How does a binder grip a surface where greasy side chains lie among charged ones, beside a strand that offers backbone hydrogen bonds? That is the problem a nanobody faces at this helix-and-strand site on a bacterial polymerase nucleotidyl transferase domain-containing protein.

Target: MLTPEERTSLDLIRAELEALLAPRRPRLILFGSKARNEETPDSDTDVAIIVPGLDRTLRQKIIEIIVRIEVERVTPLSTLILDAEEFERLKRRERRLALDIEREGIPL

Starting nanobody: ELQLVESGGGLVQAGGSLTVSCAASGDIKNLFVVGWSRQAPGKERELVAEIINPGEIQYADTVKGRFTISRDNAKNTLYLQMNSLKPEDTAMYYCAAFAFTRGGGFTFHWGQGTQVTVSG

Computed backbone of the complex, before any changes:
């Protein structure tokens, strides 16, 4: 599933995002082949980060945090950042990506 | 697929200089951050330098004034010029890049690294 290195990087990311977003709370969700137990050695580690009240400025700050941590720790992730209301709308409209995250996602 | 290949590492005396290179090939159109990190034996990895599009450069405090990151877009090559080298700079140096993907996401890529050893 996740390696210890990946888990550590995700824990660091969560901690910094929680500090940035307080009192709002992010949701970090593993999805894709690793959530389905179908991974190969070449599989990406797909992570969705669902953020209440996401705007352009906040998105940029989140990207900067993730970039710094991933470069420092060399733990490649495939990251998707979504606004919480947008995620709910995509689920209501039955969009495949949102349904896949909902159906197979593993909360981190 | 994006590939990153480092070269130029080696053994150098303290006070000396060395340039390491990172050649990028494959799906290079969507890169938005490129940089260098390093890992010394028994230490955690640390950021050394990065270029964030459209050209903002950041350095770790431990290398400011001694190291210079640059890129040659015609050759798709990232450089790290290291001057006034110290034994503490001994490490495996890794090239790293971030690329945007469809759907508003991004992925991280890295190379296998090149060893820099500073003696004396």
């Amino acid at each position: 599933m996740l390696t210890p290195e990946e888990r550590t990087s995700l824990d660091l990311i969560r901690a910094e995002l929680e500090a940035l977003l307080a009192p709002r709370r992010p949701r970090l969700i593993l999805f894709g082949s690793k959530a389905r137990n179908e991974e190969t050695p070449d599989s990406d580690t797909d992570v969705a980060i669902i953020v209440p009240g996401l705007d352009r400025t906040l998105r940029q700050k989140i990207i900067e945090i993730i970039v710094r941590i991933e470069v420092e720790r060399v733990t490649p992730l495939s990251t998707l950042i979504l606004d919480a209301e947008e995620f709910e709308r995509l689920k209501r409209r039955e969009r495949r990506l949102a349904l896949d995250i909902e159906r197979e996602g593993i909360p981190l | 697929e994006l590939q990153l290949v480092e070269s130029g590492g080696g053994l150098v005396q303290a006070g000396g200089s060395l340039t390491v290179s990172c050649a990028a090939s494959g799906d290079i159109k969507n890169l938005f951050v490129v940089g260098w990190s390093r890992q010394a034996p028994g230490k955690e990895r640390e950021l050394v330098a990065e270029i964030i599009n459209p050209g903002e450069i950041q350095y770790a405090d431990t290398v400011k004034g001694r190291f210079t990151i640059s890129r040659d877009n015609a050759k798709n090559t990232l450089y790290l010029q290291m001057n006034s080298l110290k034994p503490e700079d001994t490490a495996m140096y890794y090239c790293a890049a971030f690329a945007f993907t469809r759907g508003g996401g991004f992925t991280f890529h890295w190379g296998q690294g090149t060893q820099v050893t500073v003696s004396g």

All structures and binding outcomes here are computed, not measured. Residues are numbered sequentially along each chain, not by an antibody scheme. Edited residues always belong to the binder, and the residues they touch belong to the target. Each mutant is compared with the parent sequence, the best design so far, which changes only where stated.

Q: F106, in CDR3, lies against target I63, I66, T79 and I81 and shares a backbone hydrogen bond with T79. Would ordering F106->Y give me a better binder?

A: No, a worse one is predicted. The mutant cannot be placed reliably, but the added hydroxyl may suit the surrounding isoleucines poorly.

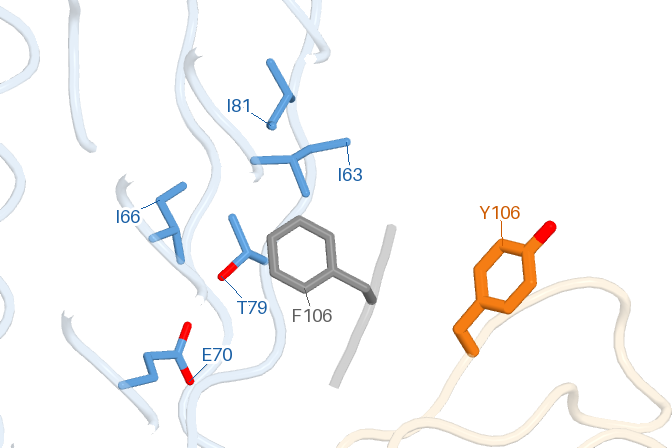
F106->Y laid onto the parent's pose near target I63, I66 and I81, with the old side chain gray, the new one orange and target residues blue. The close-ups each come from a single predicted structure, whose polar contacts are dashed; the discussion ignores those that don't recur across predictions.

Q: F32 rests on target I63 and V67, F106 spans helix and strand, and T107 meets S78. Do F32->Q, F106->L and T107->H together strengthen binding?

A: No, predicted binding roughly matches the parent sequence. Q32 has no steady partner, L106 keeps I66 and the T79 bond, and H107 hydrogen-bonds to S78. Gains and losses may cancel.

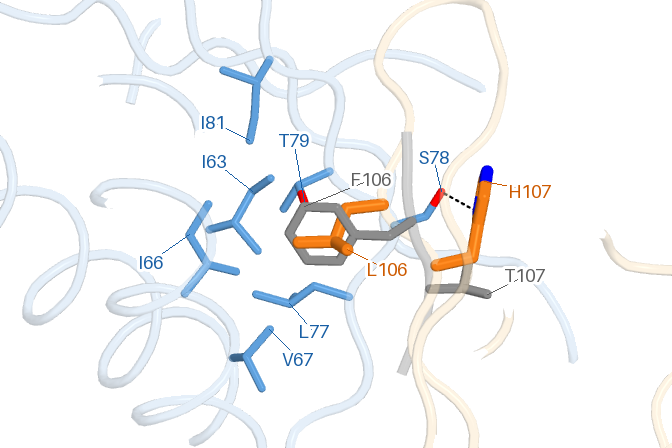
F106->L and T107->H beside target I66, S78 and T79.

Q: F98, in CDR3, covers V67, E70 and V71 on the target helix. Verdict on F98->K?

A: Strongly detrimental in the prediction, with no dependable pose. Although lysine could in principle pair with E70, it probably cannot replace a ring covering two valines.

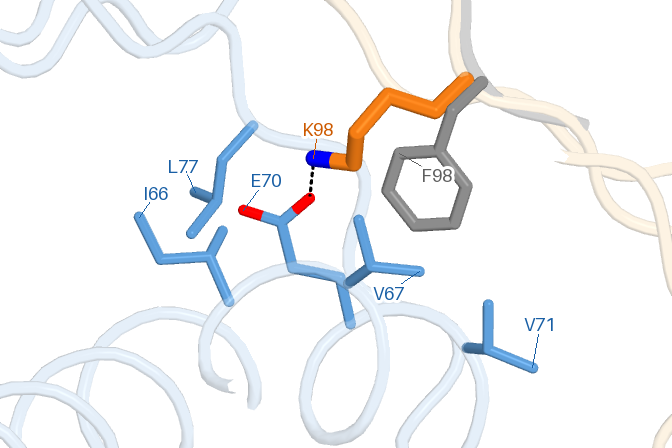
F98->K near target V67, E70 and V71.

Q: F98 sits on that helix, and F106 reaches from it to target T79 and I81. Rate F98->L with F106->L: helps, hurts, or neutral?

A: The pair hurts predicted binding badly, and no trustworthy pose emerges. Shrinking both rings may remove too much nonpolar surface, though this mutant cannot apportion the blame.

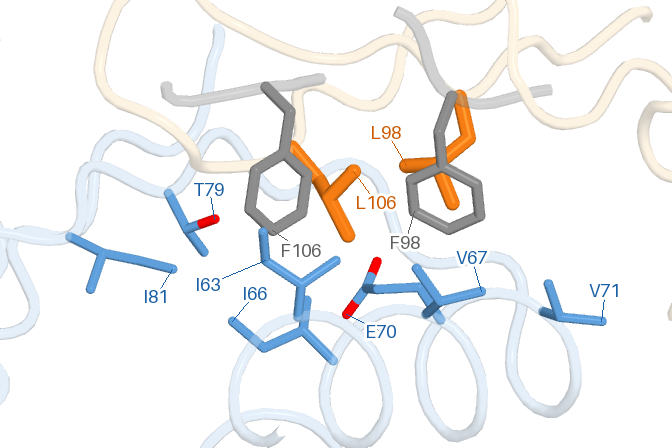
F98->L and F106->L among target I63, V67, V71 and I81.

Q: I only have budget for improvements. F106 and T107 line the target strand, while F108 touches E70, V71, V74 and P76. Does F106->A with T107->N and F108->L qualify?

A: It doesn't; computed binding falls sharply. The pose is too uncertain to read contacts from, but losing two neighboring aromatic anchors is a plausible cause.

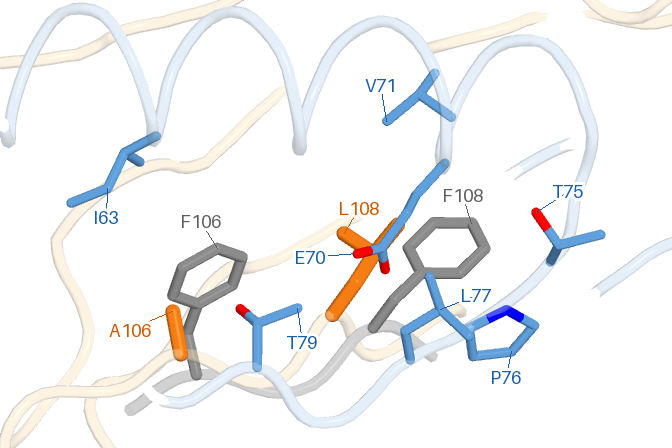
F106->A and F108->L near target I63, E70, P76 and T79.

Q: T101 has no steady partner, G105 only grazes target T79 and L80, and F108 lies between the helix and P76. Would ordering T101->N, G105->F and F108->L give me a better binder?

A: Yes, a better binder is predicted, and this becomes the parent sequence. The pose shifts. F105 settles against target F31, S78, L80 and L97, L108 retains E70 and P76, and N101 stays unengaged. Covering a new, largely nonpolar patch is the likeliest benefit, although no edit is tested alone.

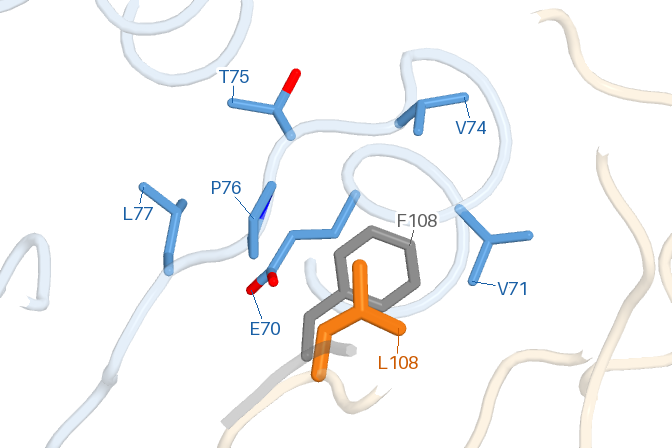
F108->L beside target E70, V71, V74 and P76.

Q: F106 now contacts target I63, I66 and V67 and still pairs with the T79 backbone. Does F106->L bring about stronger binding?

A: Yes, stronger binding is predicted, and the edit is kept. L106 holds I63, I66 and the backbone pairing and adds another hydrogen bond to T79, while binder F32 regains target V67. A smaller hydrophobic side chain may let the backbone sit more snugly against the strand.

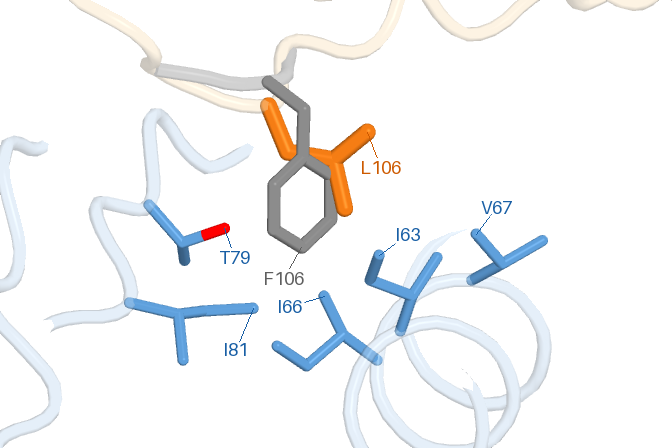
F106->L among target I63, I66, V67 and T79.

Q: F98 still covers target V67, E70 and V71. Verdict on F98->L alone?

A: Detrimental, as modelled. L98 reaches only V67, and binder F32, F100 and L108 each lose a contact. Hydrophobicity alone seems insufficient here; the ring's breadth probably matters too.

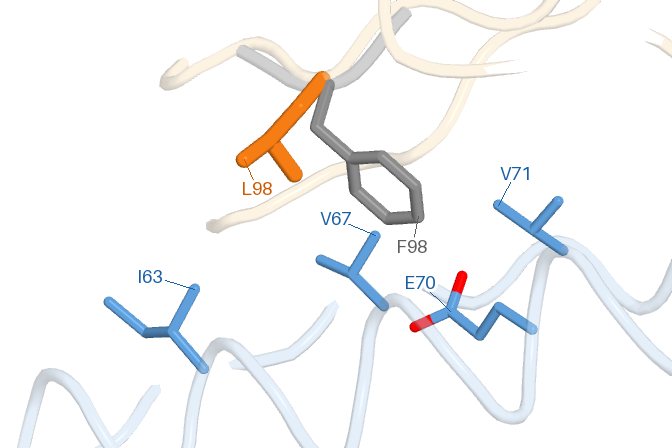
F98->L against target V67, E70 and V71.

Q: F32, in CDR1, touches target V67, while I52, in CDR2, has no consistent contact. Rate F32->Q with I52->F: helps, hurts, or neutral?

A: The pair helps predicted binding, and both edits enter the parent sequence. Q32 merely brushes I63, but F52 lies against E64. Binder Q58 now hydrogen-bonds to target E64, and framework L47 gains contact with target R68 and a backbone hydrogen bond to E72. Closer engagement of CDR2 with the helix may explain the gain, though the edits are not separated.

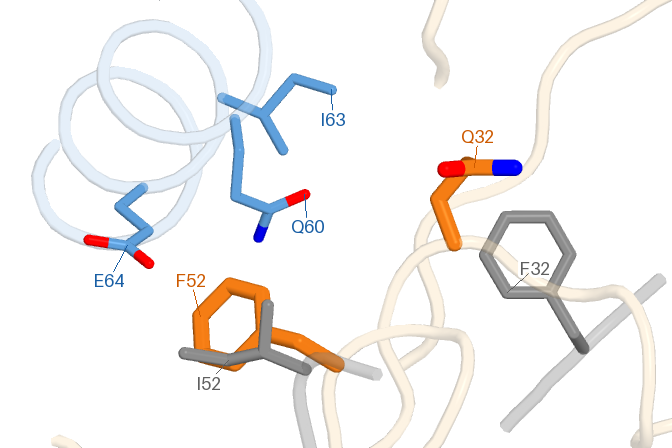
I52->F and F32->Q near target Q60, I63 and E64, with the old binder laid onto the new pose.

Q: E50 skims target V67, Q58 hydrogen-bonds to E64, and L106 touches I63 while pairing with T79. Does E50->Y with Q58->R and L106->H earn a place in my budget?

A: It doesn't; predicted binding drops steeply. Y50 meets V67 and R58 forms a salt bridge with E64, but H106, still bonded to T79, loses I63. Binder R45 also leaves target V74. A polar ring in a greasy spot may be part of the cost, and the salt bridge does not rescue the combination.

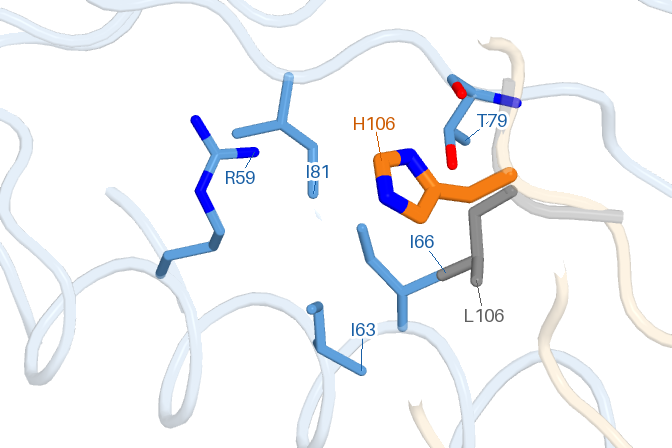
L106->H near target I63, T79 and I81.

Q: Q58 offers its amide to target E64. Would ordering Q58->N give me a better binder?

A: No, a worse binder is expected. N58 makes no lasting contact. Asparagine carries the same amide on a chain one carbon shorter, so it probably falls short of E64.

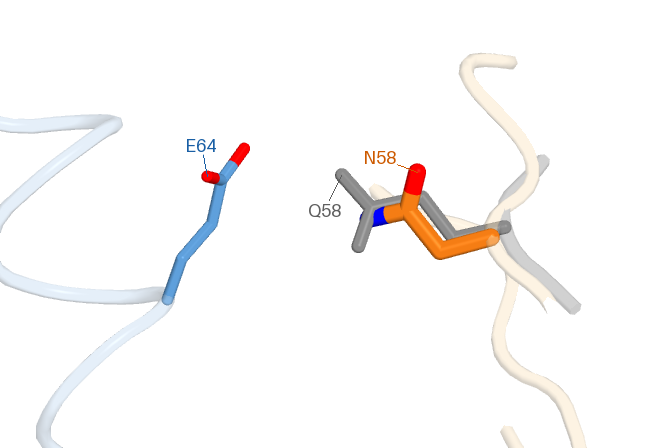
Q58->N beside target E64.

Q: F52 leans on target E64. Does F52->K strengthen binding relative to the parent sequence?

A: No, modelled binding weakens. Despite its opposite charge, K52 forms no steady contact with E64. Binder Q58 loses its bond to that glutamate, and binder L47 lets go of target R68 and E72. The ring may help hold this side of the interface in place.

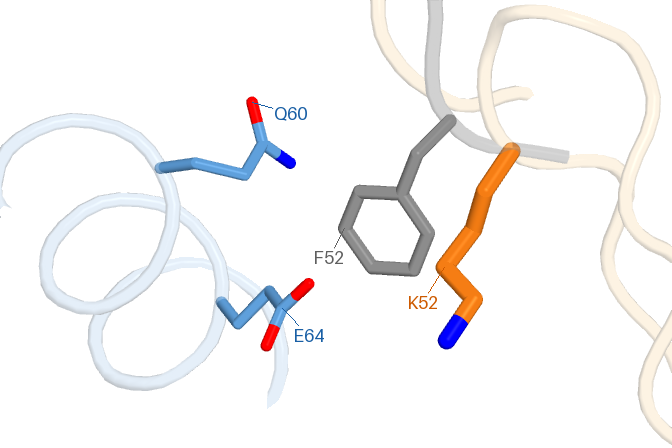
F52->K near target Q60 and E64.

Q: N53 lightly touches target Q60, and L106 contacts I63 and the T79 backbone. Verdict on N53->D with L106->Y?

A: Detrimental, by prediction. D53 remains peripheral, while Y106 keeps the T79 pairing, touches I63 and I81, and hydrogen-bonds to R59. However, the bonds from binder Q58 and L47 to target E64 and E72 disappear. Tyrosine's bulk or the added negative charge could be responsible.

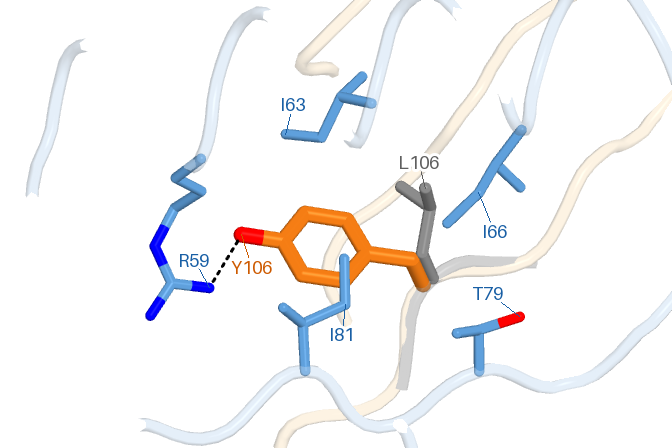
L106->Y among target R59, I63, T79 and I81.

Q: F100 hardly reaches target I63, and T107 rests on S78. Rate F100->Q with T107->H: helps, hurts, or neutral?

A: This helps computed binding, and both edits are carried forward. H107 lies against S78 and hydrogen-bonds to it, while Q100 only grazes R59. Binder F98 trades target E70 and V71 for I63 and I66, and binder L106 gains target I81. The new bond may contribute, but it also appears in the earlier neutral mutant, so the repacking may matter as well.

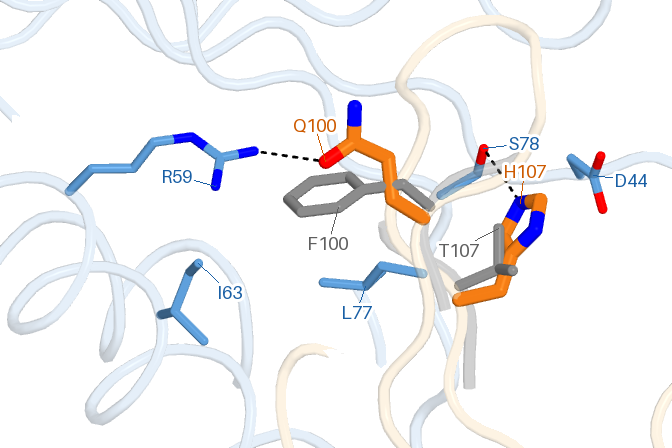
T107->H and F100->Q near target R59, I63 and S78.

Q: F52 now touches target Q60 and E64, and F105 covers F31, D46, S78 and L80. If I pay only for improvements, does F52->R with F105->S qualify?

A: It doesn't; predicted binding goes far down. R52 makes a salt bridge with E64, but S105 scarcely meets the strand, and binder Q58 loses its hydrogen bond. Uncovering the patch around target F31 and L80 is probably costly, though either lost ring could contribute.

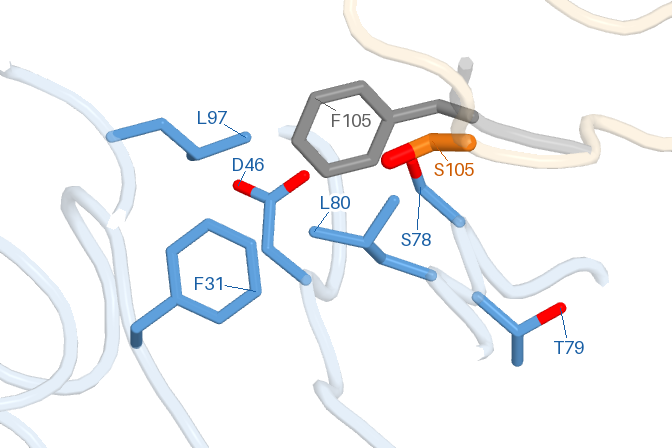
F105->S beside target F31, D46, S78 and L80.

Q: L106 sits against target I63 and I81 and pairs with T79. Would ordering L106->G give me a better binder?

A: No, the prediction is a worse binder. G106 still hydrogen-bonds to T79 but leaves both isoleucines behind. Backbone pairing apparently needs side-chain support, and glycine's flexibility may add a cost.

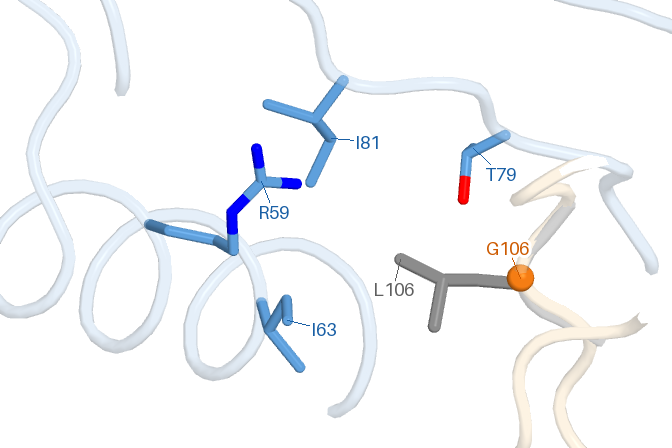
L106->G near target I63, T79 and I81.

The best design overall is predicted to bind far better than the start, and its interface is modelled with confidence. It carries F32->Q, I52->F, F100->Q, T101->N, G105->F, F106->L, T107->H and F108->L.

Final nanobody: ELQLVESGGGLVQAGGSLTVSCAASGDIKNLQVVGWSRQAPGKERELVAEIFNPGEIQYADTVKGRFTISRDNAKNTLYLQMNSLKPEDTAMYYCAAFAQNRGGFLHLHWGQGTQVTVSG

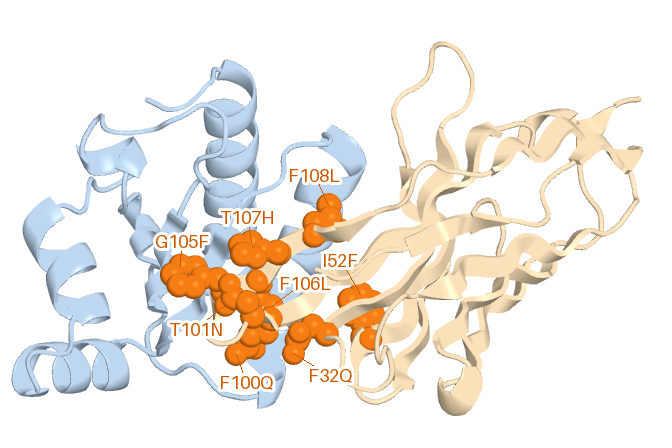
The whole final complex, with the target pale blue, the binder pale orange and side chains that differ from the start as orange spheres.

For this target, the predictions favor a CDR3 that combines nonpolar packing with backbone pairing to target T79. They favor a broad ring at binder position 98 against the helix, and leucine at 106, where phenylalanine and glycine both do less well. Phenylalanine at 105 over target F31 and L80, histidine at 107 bonding to target S78, and leucine at 108 complete the loop's contacts, though their support comes from combined edits.

In CDR2, the preference is for a ring at 52 and a glutamine at 58 long enough to reach target E64. Framework R45, L47 and W110 cover target R68, V71, V74 and P76, but are untested by edits. The predictions argue against shrinking or charging binder position 98, placing polar rings at 106, and trading established packing or hydrogen bonds for a positive charge simply because a target glutamate is nearby.